Stepwise Mutation of a Helical Minibinder Modelled on Planctomycetota GrpE

The surface covered by the binder on the target, the protein GrpE from Planctomycetota, was a long helical face running into a small group of strands. GrpE is the nucleotide exchange factor of the chaperone DnaK. All structures and binding outcomes given here were computed, not measured, and whether any of these designs binds in reality is unknown.

Target sequence (GrpE): MAVNQPGQSDFTGGGSESPDVKNAPDAEVSPTIDMVQVLTSERDDLKDQLLRTRAEMDNIRKRLNRERDEERRYAALPVVRELLPAFDNLQRAVDAGQRDHNADVLLQGVQMVLKQLDDVLSRLNVKTIPSVGLAFDPNVHEALQQVPTAEHPPMTVLQELERGFQIHERVIRPSKVIVAAAPQEK

Starting binder, 93 residues: GKEKKAVKKLIKLFKSFYQDLKKLVIAIAERIEKRIEEAEESGDPRAYLDVEDDIIEGKAELLEFIAEFIRDLKAFIELLKKAREEEKKKKKS

The binder presented two helices. In the starting model, the middle of the target surface was nonpolar: binder L10, F14, F69, L73 and F76 lay against target residues including L90, V94, L106, V110, L114 and L117. One flank was basic, with target R72 and R73 near binder I32, E33 and E52. Target H101 and A103 lay by the start of binder helix 1, and target R170 and I172, on the strands, faced helix 2. Each trial below was compared with the template, meaning the best design up to that point.

The first trial was K4Q, near the start of binder helix 1, where K4 packed against target H101. Binding strength for the K4Q variant was predicted to be level with that of the template, which stayed unchanged. Q4 made no lasting contact with the target, which suggests that the lysine's contact at this outer edge counted for little.

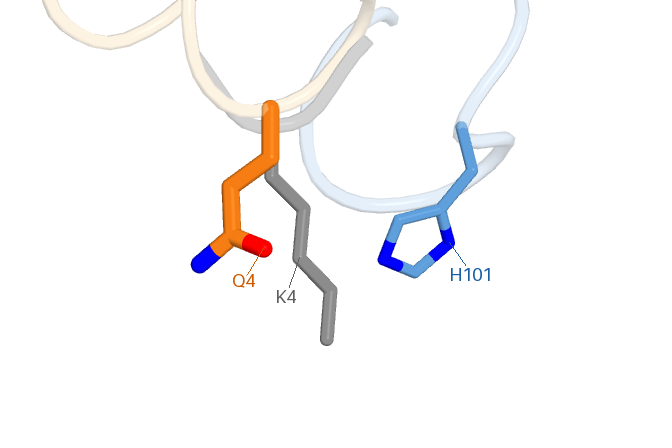
Close-up of K4Q, with the old side chain in gray, the new one in orange and target H101 in blue. Dashes in these pictures mark polar contacts in a single prediction; the text follows the consensus of the predictions, so the two can differ.

The second trial combined I36L and F69Y. I36, on helix 1, packed on target D69 and R72; F69, on helix 2, packed on target L90 and L117. Carrying both mutations, the binder was probably weaker than the template, by prediction, and neither was kept. L36 held the same contacts, whereas Y69 held none steadily, and binder E3 and K4 lost target H101. The polar hydroxyl of tyrosine may have suited this nonpolar patch poorly, although the pair was not separated.

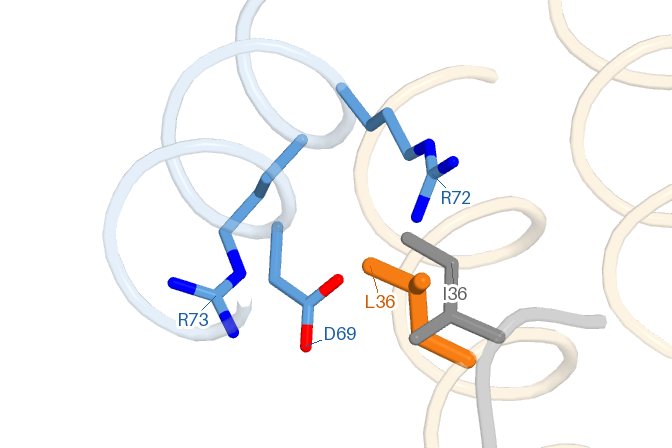
Close-up of I36L beside target D69, R72 and R73.

The third trial was Y18Q on helix 1, where Y18 had no steady target contact. Y18Q, when compared with the template, produced tighter predicted binding and was carried forward. Q18 came only marginally near target F87. Binder A29 gained contacts with target R73 and Y74, while L10 lost target V110. These small shifts do not clearly explain the gain.

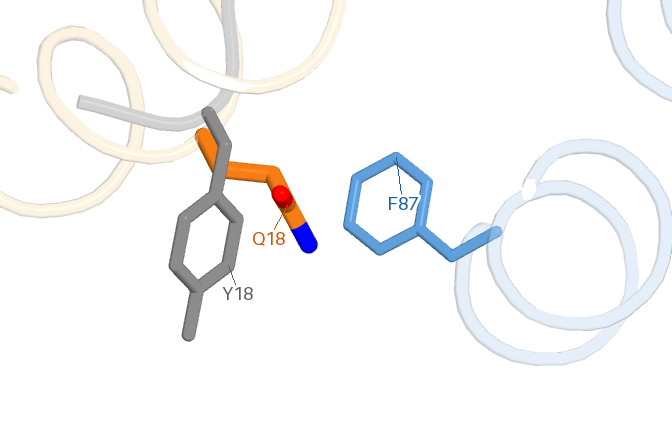
Close-up of Y18Q beside target F87.

The fourth trial joined E33A, I56V and F69A. E33 packed on target R73 and formed a salt bridge with it, I56 packed on target R170, and F69 covered target L90 and L117. The triple variant behaved in the predictions as a binder equivalent to the template, which was retained. A33 still packed on R73 but without the charge pairing, and V56 and A69 kept only marginal contacts. Binder L10 and F17 gained target V110 and L90 respectively, which may have offset the losses.

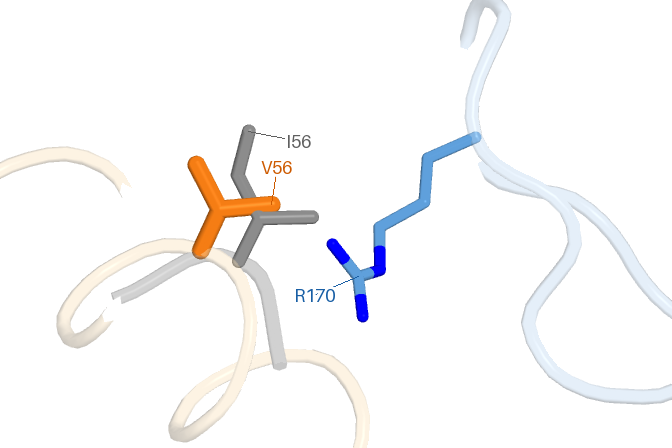
Close-up of I56V beside target R170.

The fifth trial combined V25M, I32D and A60L. V25 lightly touched target A76 and V80, I32 packed on target R72 and R73, and A60 packed on target I172. Predicted binding strength for this variant seemed lower than for the template, so all three were dropped. M25 packed more fully on A76 and V80, and L60 reached R170 as well as I172, but D32 only grazed R72. Losing the nonpolar packing of I32 is one possible cause; the trial did not isolate it.

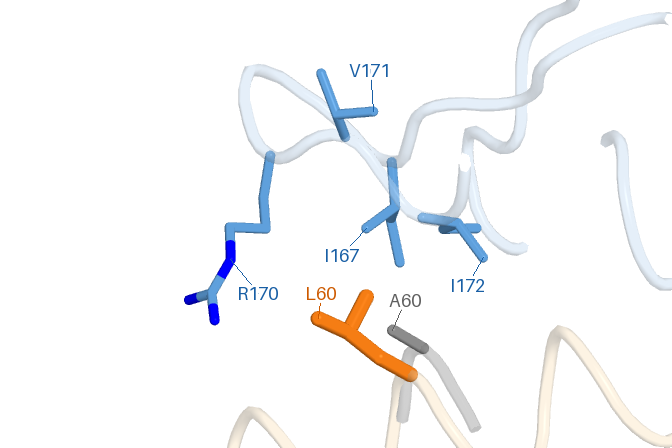
Close-up of A60L beside target I167, R170, V171 and I172.

The sixth trial paired F17M with D53N. F17, on helix 1, packed on target F87; D53, on helix 2, formed a salt bridge with target R170. With both mutations the binder was probably no different from the template, as modelled, and the template stood. Neither M17 nor N53 kept a steady target contact. Neutral asparagine cannot form a salt bridge, so the level result suggests that this charge pair was not decisive here, unless the two mutations had opposing effects.

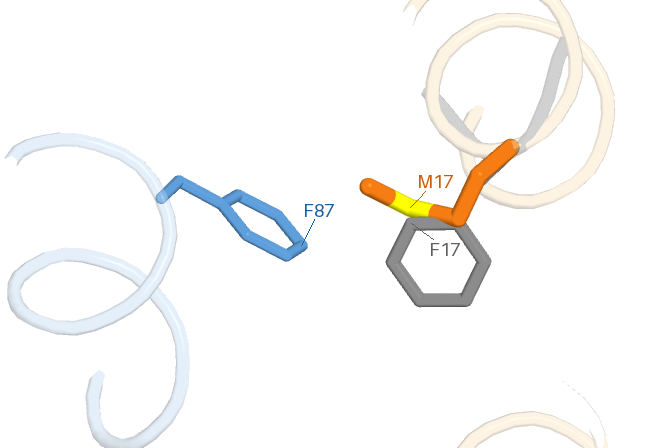
Close-up of F17M beside target F87.

The seventh trial joined I55V and A67I, both on helix 2. I55 packed on target R72 and A75, while A67 had no steady contact. The pair, when compared with the template, produced tighter predicted binding, and both were carried forward. V55 kept R72 but lost A75. I67 packed on target F165, binder L63 gained target I172, and binder E68 formed a salt bridge with target R173. The larger nonpolar side chain at 67 probably helped by covering F165, though I55V was never tested apart from it.

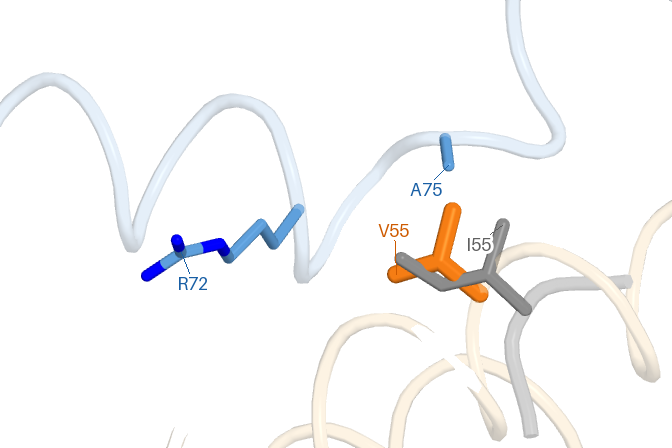
Close-up of I55V beside target R72 and A75.

The eighth trial combined E33R, L62D and I67F. E33 packed on and paired with target R73, L62 packed on target A76 and V79, and I67 packed on target F165. This variant behaved as a severely compromised binder in the predictions, and the template was kept. The model could not place the complex reliably, so no new contacts can be described. Arginine at 33 would put like charge near R73, and aspartate at 62 would put charge beside nonpolar residues; either may have contributed.

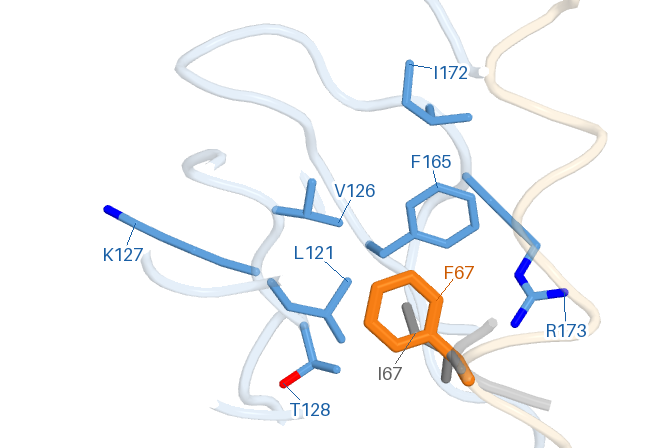
Close-up of I67F with target residues including L121, F165 and I172.

The ninth trial joined E3K, L62V and K74F. E3 packed on target A103, L62 on target A76 and V79, and K74 on target L114. Predicted binding strength seemed level with that of the template, which did not change. K3 only skimmed H101 and A103, V62 kept V79 but not A76, and F74 still packed on L114. Valine, being nonpolar like leucine, was plausibly tolerated at 62.

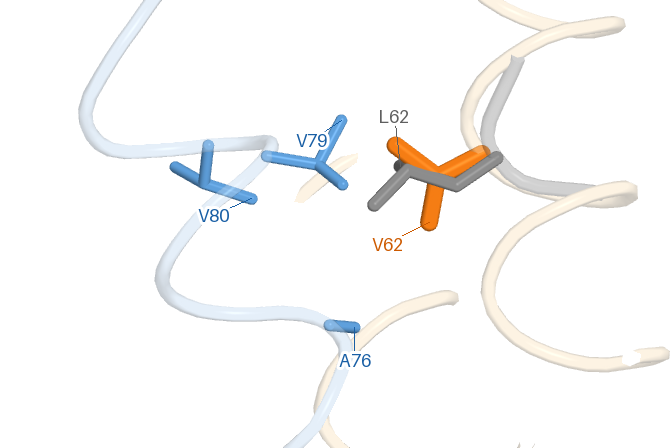
Close-up of L62V beside target A76, V79 and V80.

The tenth trial was A29H on helix 1, where A29 lightly touched target R73. Carrying A29H, the binder was probably no different from the template, by prediction, and the mutation was not adopted. The H29 side chain hydrogen-bonded to the backbone of R73 and packed on R73 and Y74. Binder I32 lost its contact with R73, which may have offset the gain.

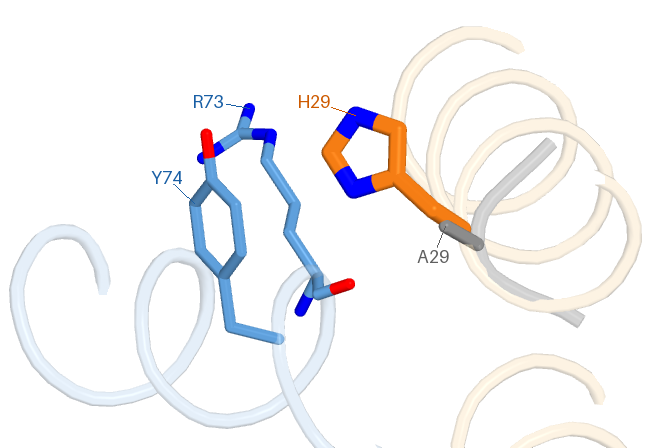
Close-up of A29H beside target R73 and Y74.

The eleventh trial combined L21T, I56A and I77A. L21 packed on target F87, I56 on target R170, and I77 on target L107, V110, Q111 and L114. The trio, when compared with the template, produced tighter predicted binding, and all three were carried forward. T21 had no steady contact, A56 still packed on R170, and A77 only brushed L107 and V110. Binder E3 gained H101, and D53 gained a salt bridge with R170. With so much packing lost, the contacts do not explain the improvement, nor can it be assigned to one mutation.

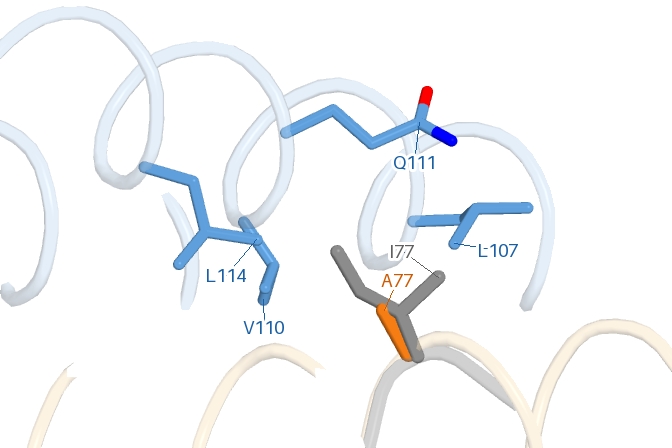
Close-up of I77A beside target L107, V110, Q111 and L114.

The twelfth trial joined I36L, L63A and E87Q. I36 packed on target D69, L63 on target V126, I167 and I172, and E87 on nothing steadily. The variant behaved in the predictions as a binder equivalent to the template, which was retained. L36 packed on D69 and R73, A63 made only marginal contacts, and Q87 made none. Binder I66 and I70 gained target L121 and L114, perhaps compensating for the smaller side chain at 63.

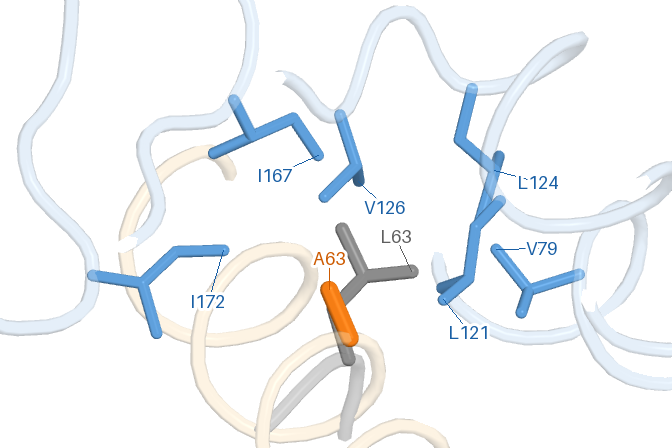
Close-up of L63A with target residues including L121, V126, I167 and I172.

The thirteenth trial combined L10R, I67V and F76G. L10 packed on target L90, V94, L106 and V110; I67 on target L121, F165 and I172; and F76 on target L106 and V110. Predicted binding strength seemed far lower than for the template, and none was kept. R10 barely reached L106, V67 kept only F165, and G76 touched nothing steadily. A charged side chain at 10 and the missing one at 76 both probably disrupted the nonpolar centre, but their shares are unknown.

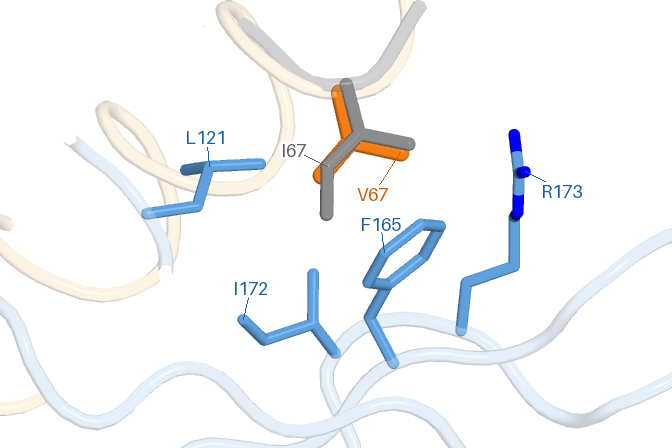
Close-up of I67V beside target L121, F165, I172 and R173.

The fourteenth trial tested I36L alone, with I36 packing on target D69. The binder was probably no different from the template, as modelled, and the template stood. L36 kept the D69 contact, while binder V51 lost R72. Isoleucine and leucine are similar in size and polarity, which fits the result.

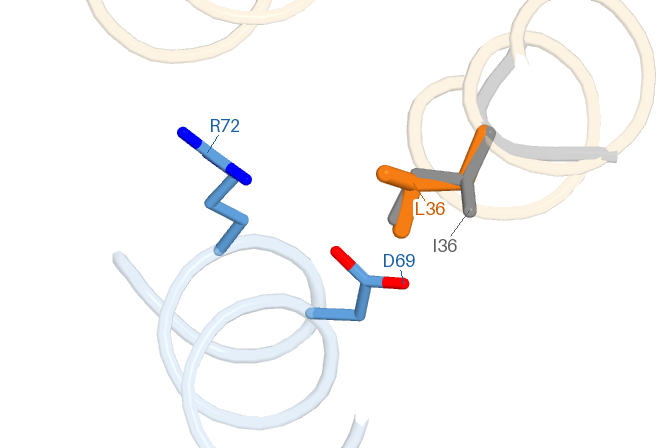
Close-up of I36L beside target D69 and R72.

The fifteenth trial paired V7I with A29H. V7 packed on target G97 and Q98, and A29 on target R73. The pair, when compared with the template, produced equivalent predicted binding and was not adopted. I7 kept both contacts, and H29 again hydrogen-bonded through its side chain to the backbone of R73, while binder L10 lost V110. The extra bulk at 7 brought no new contact.

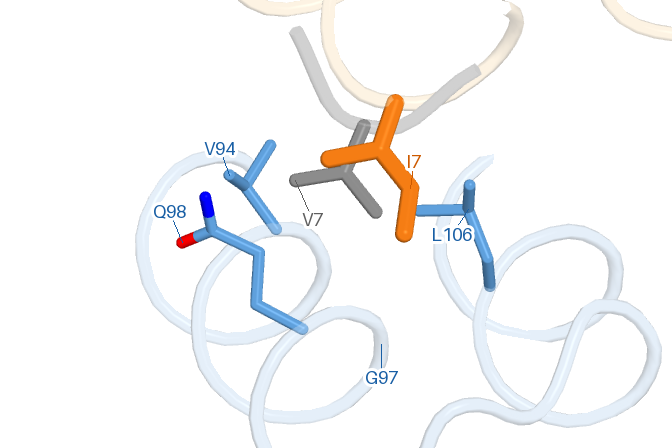
Close-up of V7I beside target V94, G97, Q98 and L106.

The sixteenth trial was D53E, where D53 formed a salt bridge with target R170. This variant behaved in the predictions as a binder equivalent to the template, which was unchanged. E53 formed the same salt bridge, as expected from its matching negative charge.

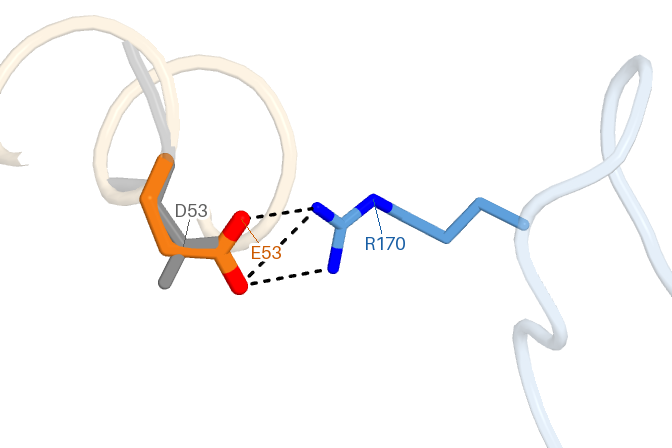
Close-up of D53E beside target R170.

The seventeenth trial joined T21L and L63A. T21 had no steady contact, and L63 packed on target V126, I167 and I172. Predicted binding strength seemed level with that of the template, so neither was adopted. L21 packed on target F87, A63 kept only marginal contacts, and binder I66 and I70 gained L121 and L114. The regained F87 contact brought no visible benefit, though L63A may have masked one.

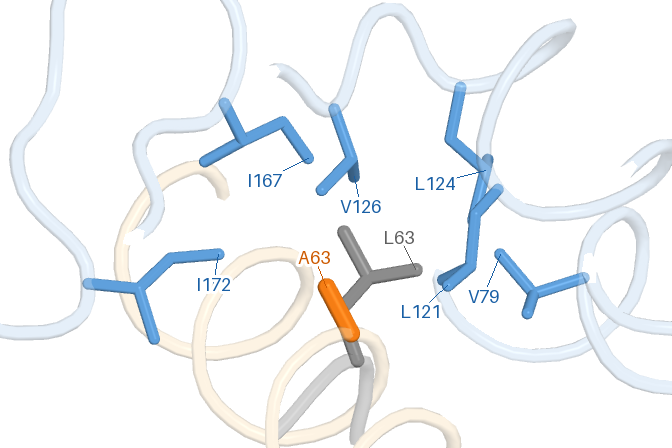
Close-up of L63A with target residues including L124, V126, I167 and I172.

The best design overall was therefore the template set in the eleventh trial, carrying Y18Q, L21T, I55V, I56A, A67I and I77A. It was predicted to bind far better than the starting design.

Final binder: GKEKKAVKKLIKLFKSFQQDTKKLVIAIAERIEKRIEEAEESGDPRAYLDVEDDVAEGKAELLEFIIEFIRDLKAFAELLKKAREEEKKKKKS

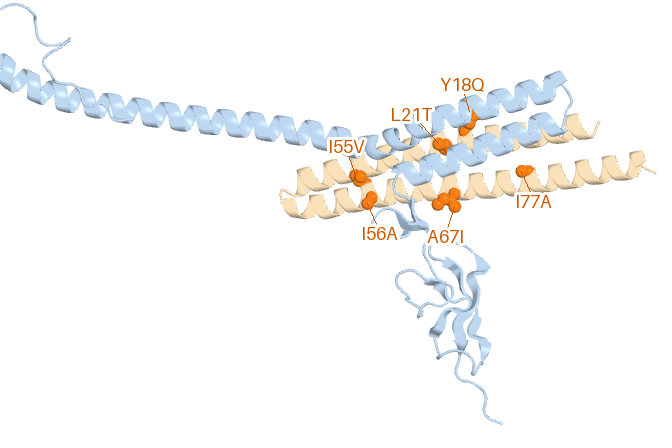
The whole final complex, with the target in pale blue, the binder in pale orange and the side chains that differ from the start as orange spheres.

Taken together, the predictions favored a binder that keeps a nonpolar centre against target L90, V94, L106, V110, L114 and L117. Binder L10, F14, F69, L73 and F76 carried it. Arginine at 10 and glycine at 76 are best avoided, although they failed together. At 69, tyrosine appeared in a weaker pair but alanine in a level trio, so the caution applies to polarity more than to lost size.

Beside the target's strands, isoleucine at 67 was favored for covering F165, while leucine at 63 could shrink to alanine without a predicted cost. Position 62 accepted leucine or valine; aspartate there came only within a far weaker trio. Near target R72 and R73, a nonpolar residue at 32 and glutamate at 33 looked suitable, with arginine at 33 a likely risk; alanine at 33 was tolerated in combination. An acidic residue at 53 could pair with R170, but its charge did not prove essential.

More contact was not always better. Glutamine at 18 was the one gain traced to a single mutation, and threonine at 21 and alanine at 56 and 77 arrived together in an improved design despite reduced packing. Positions 4, 29 and 36 tolerated the changes tried, so the predictions gave little reason to prioritize them.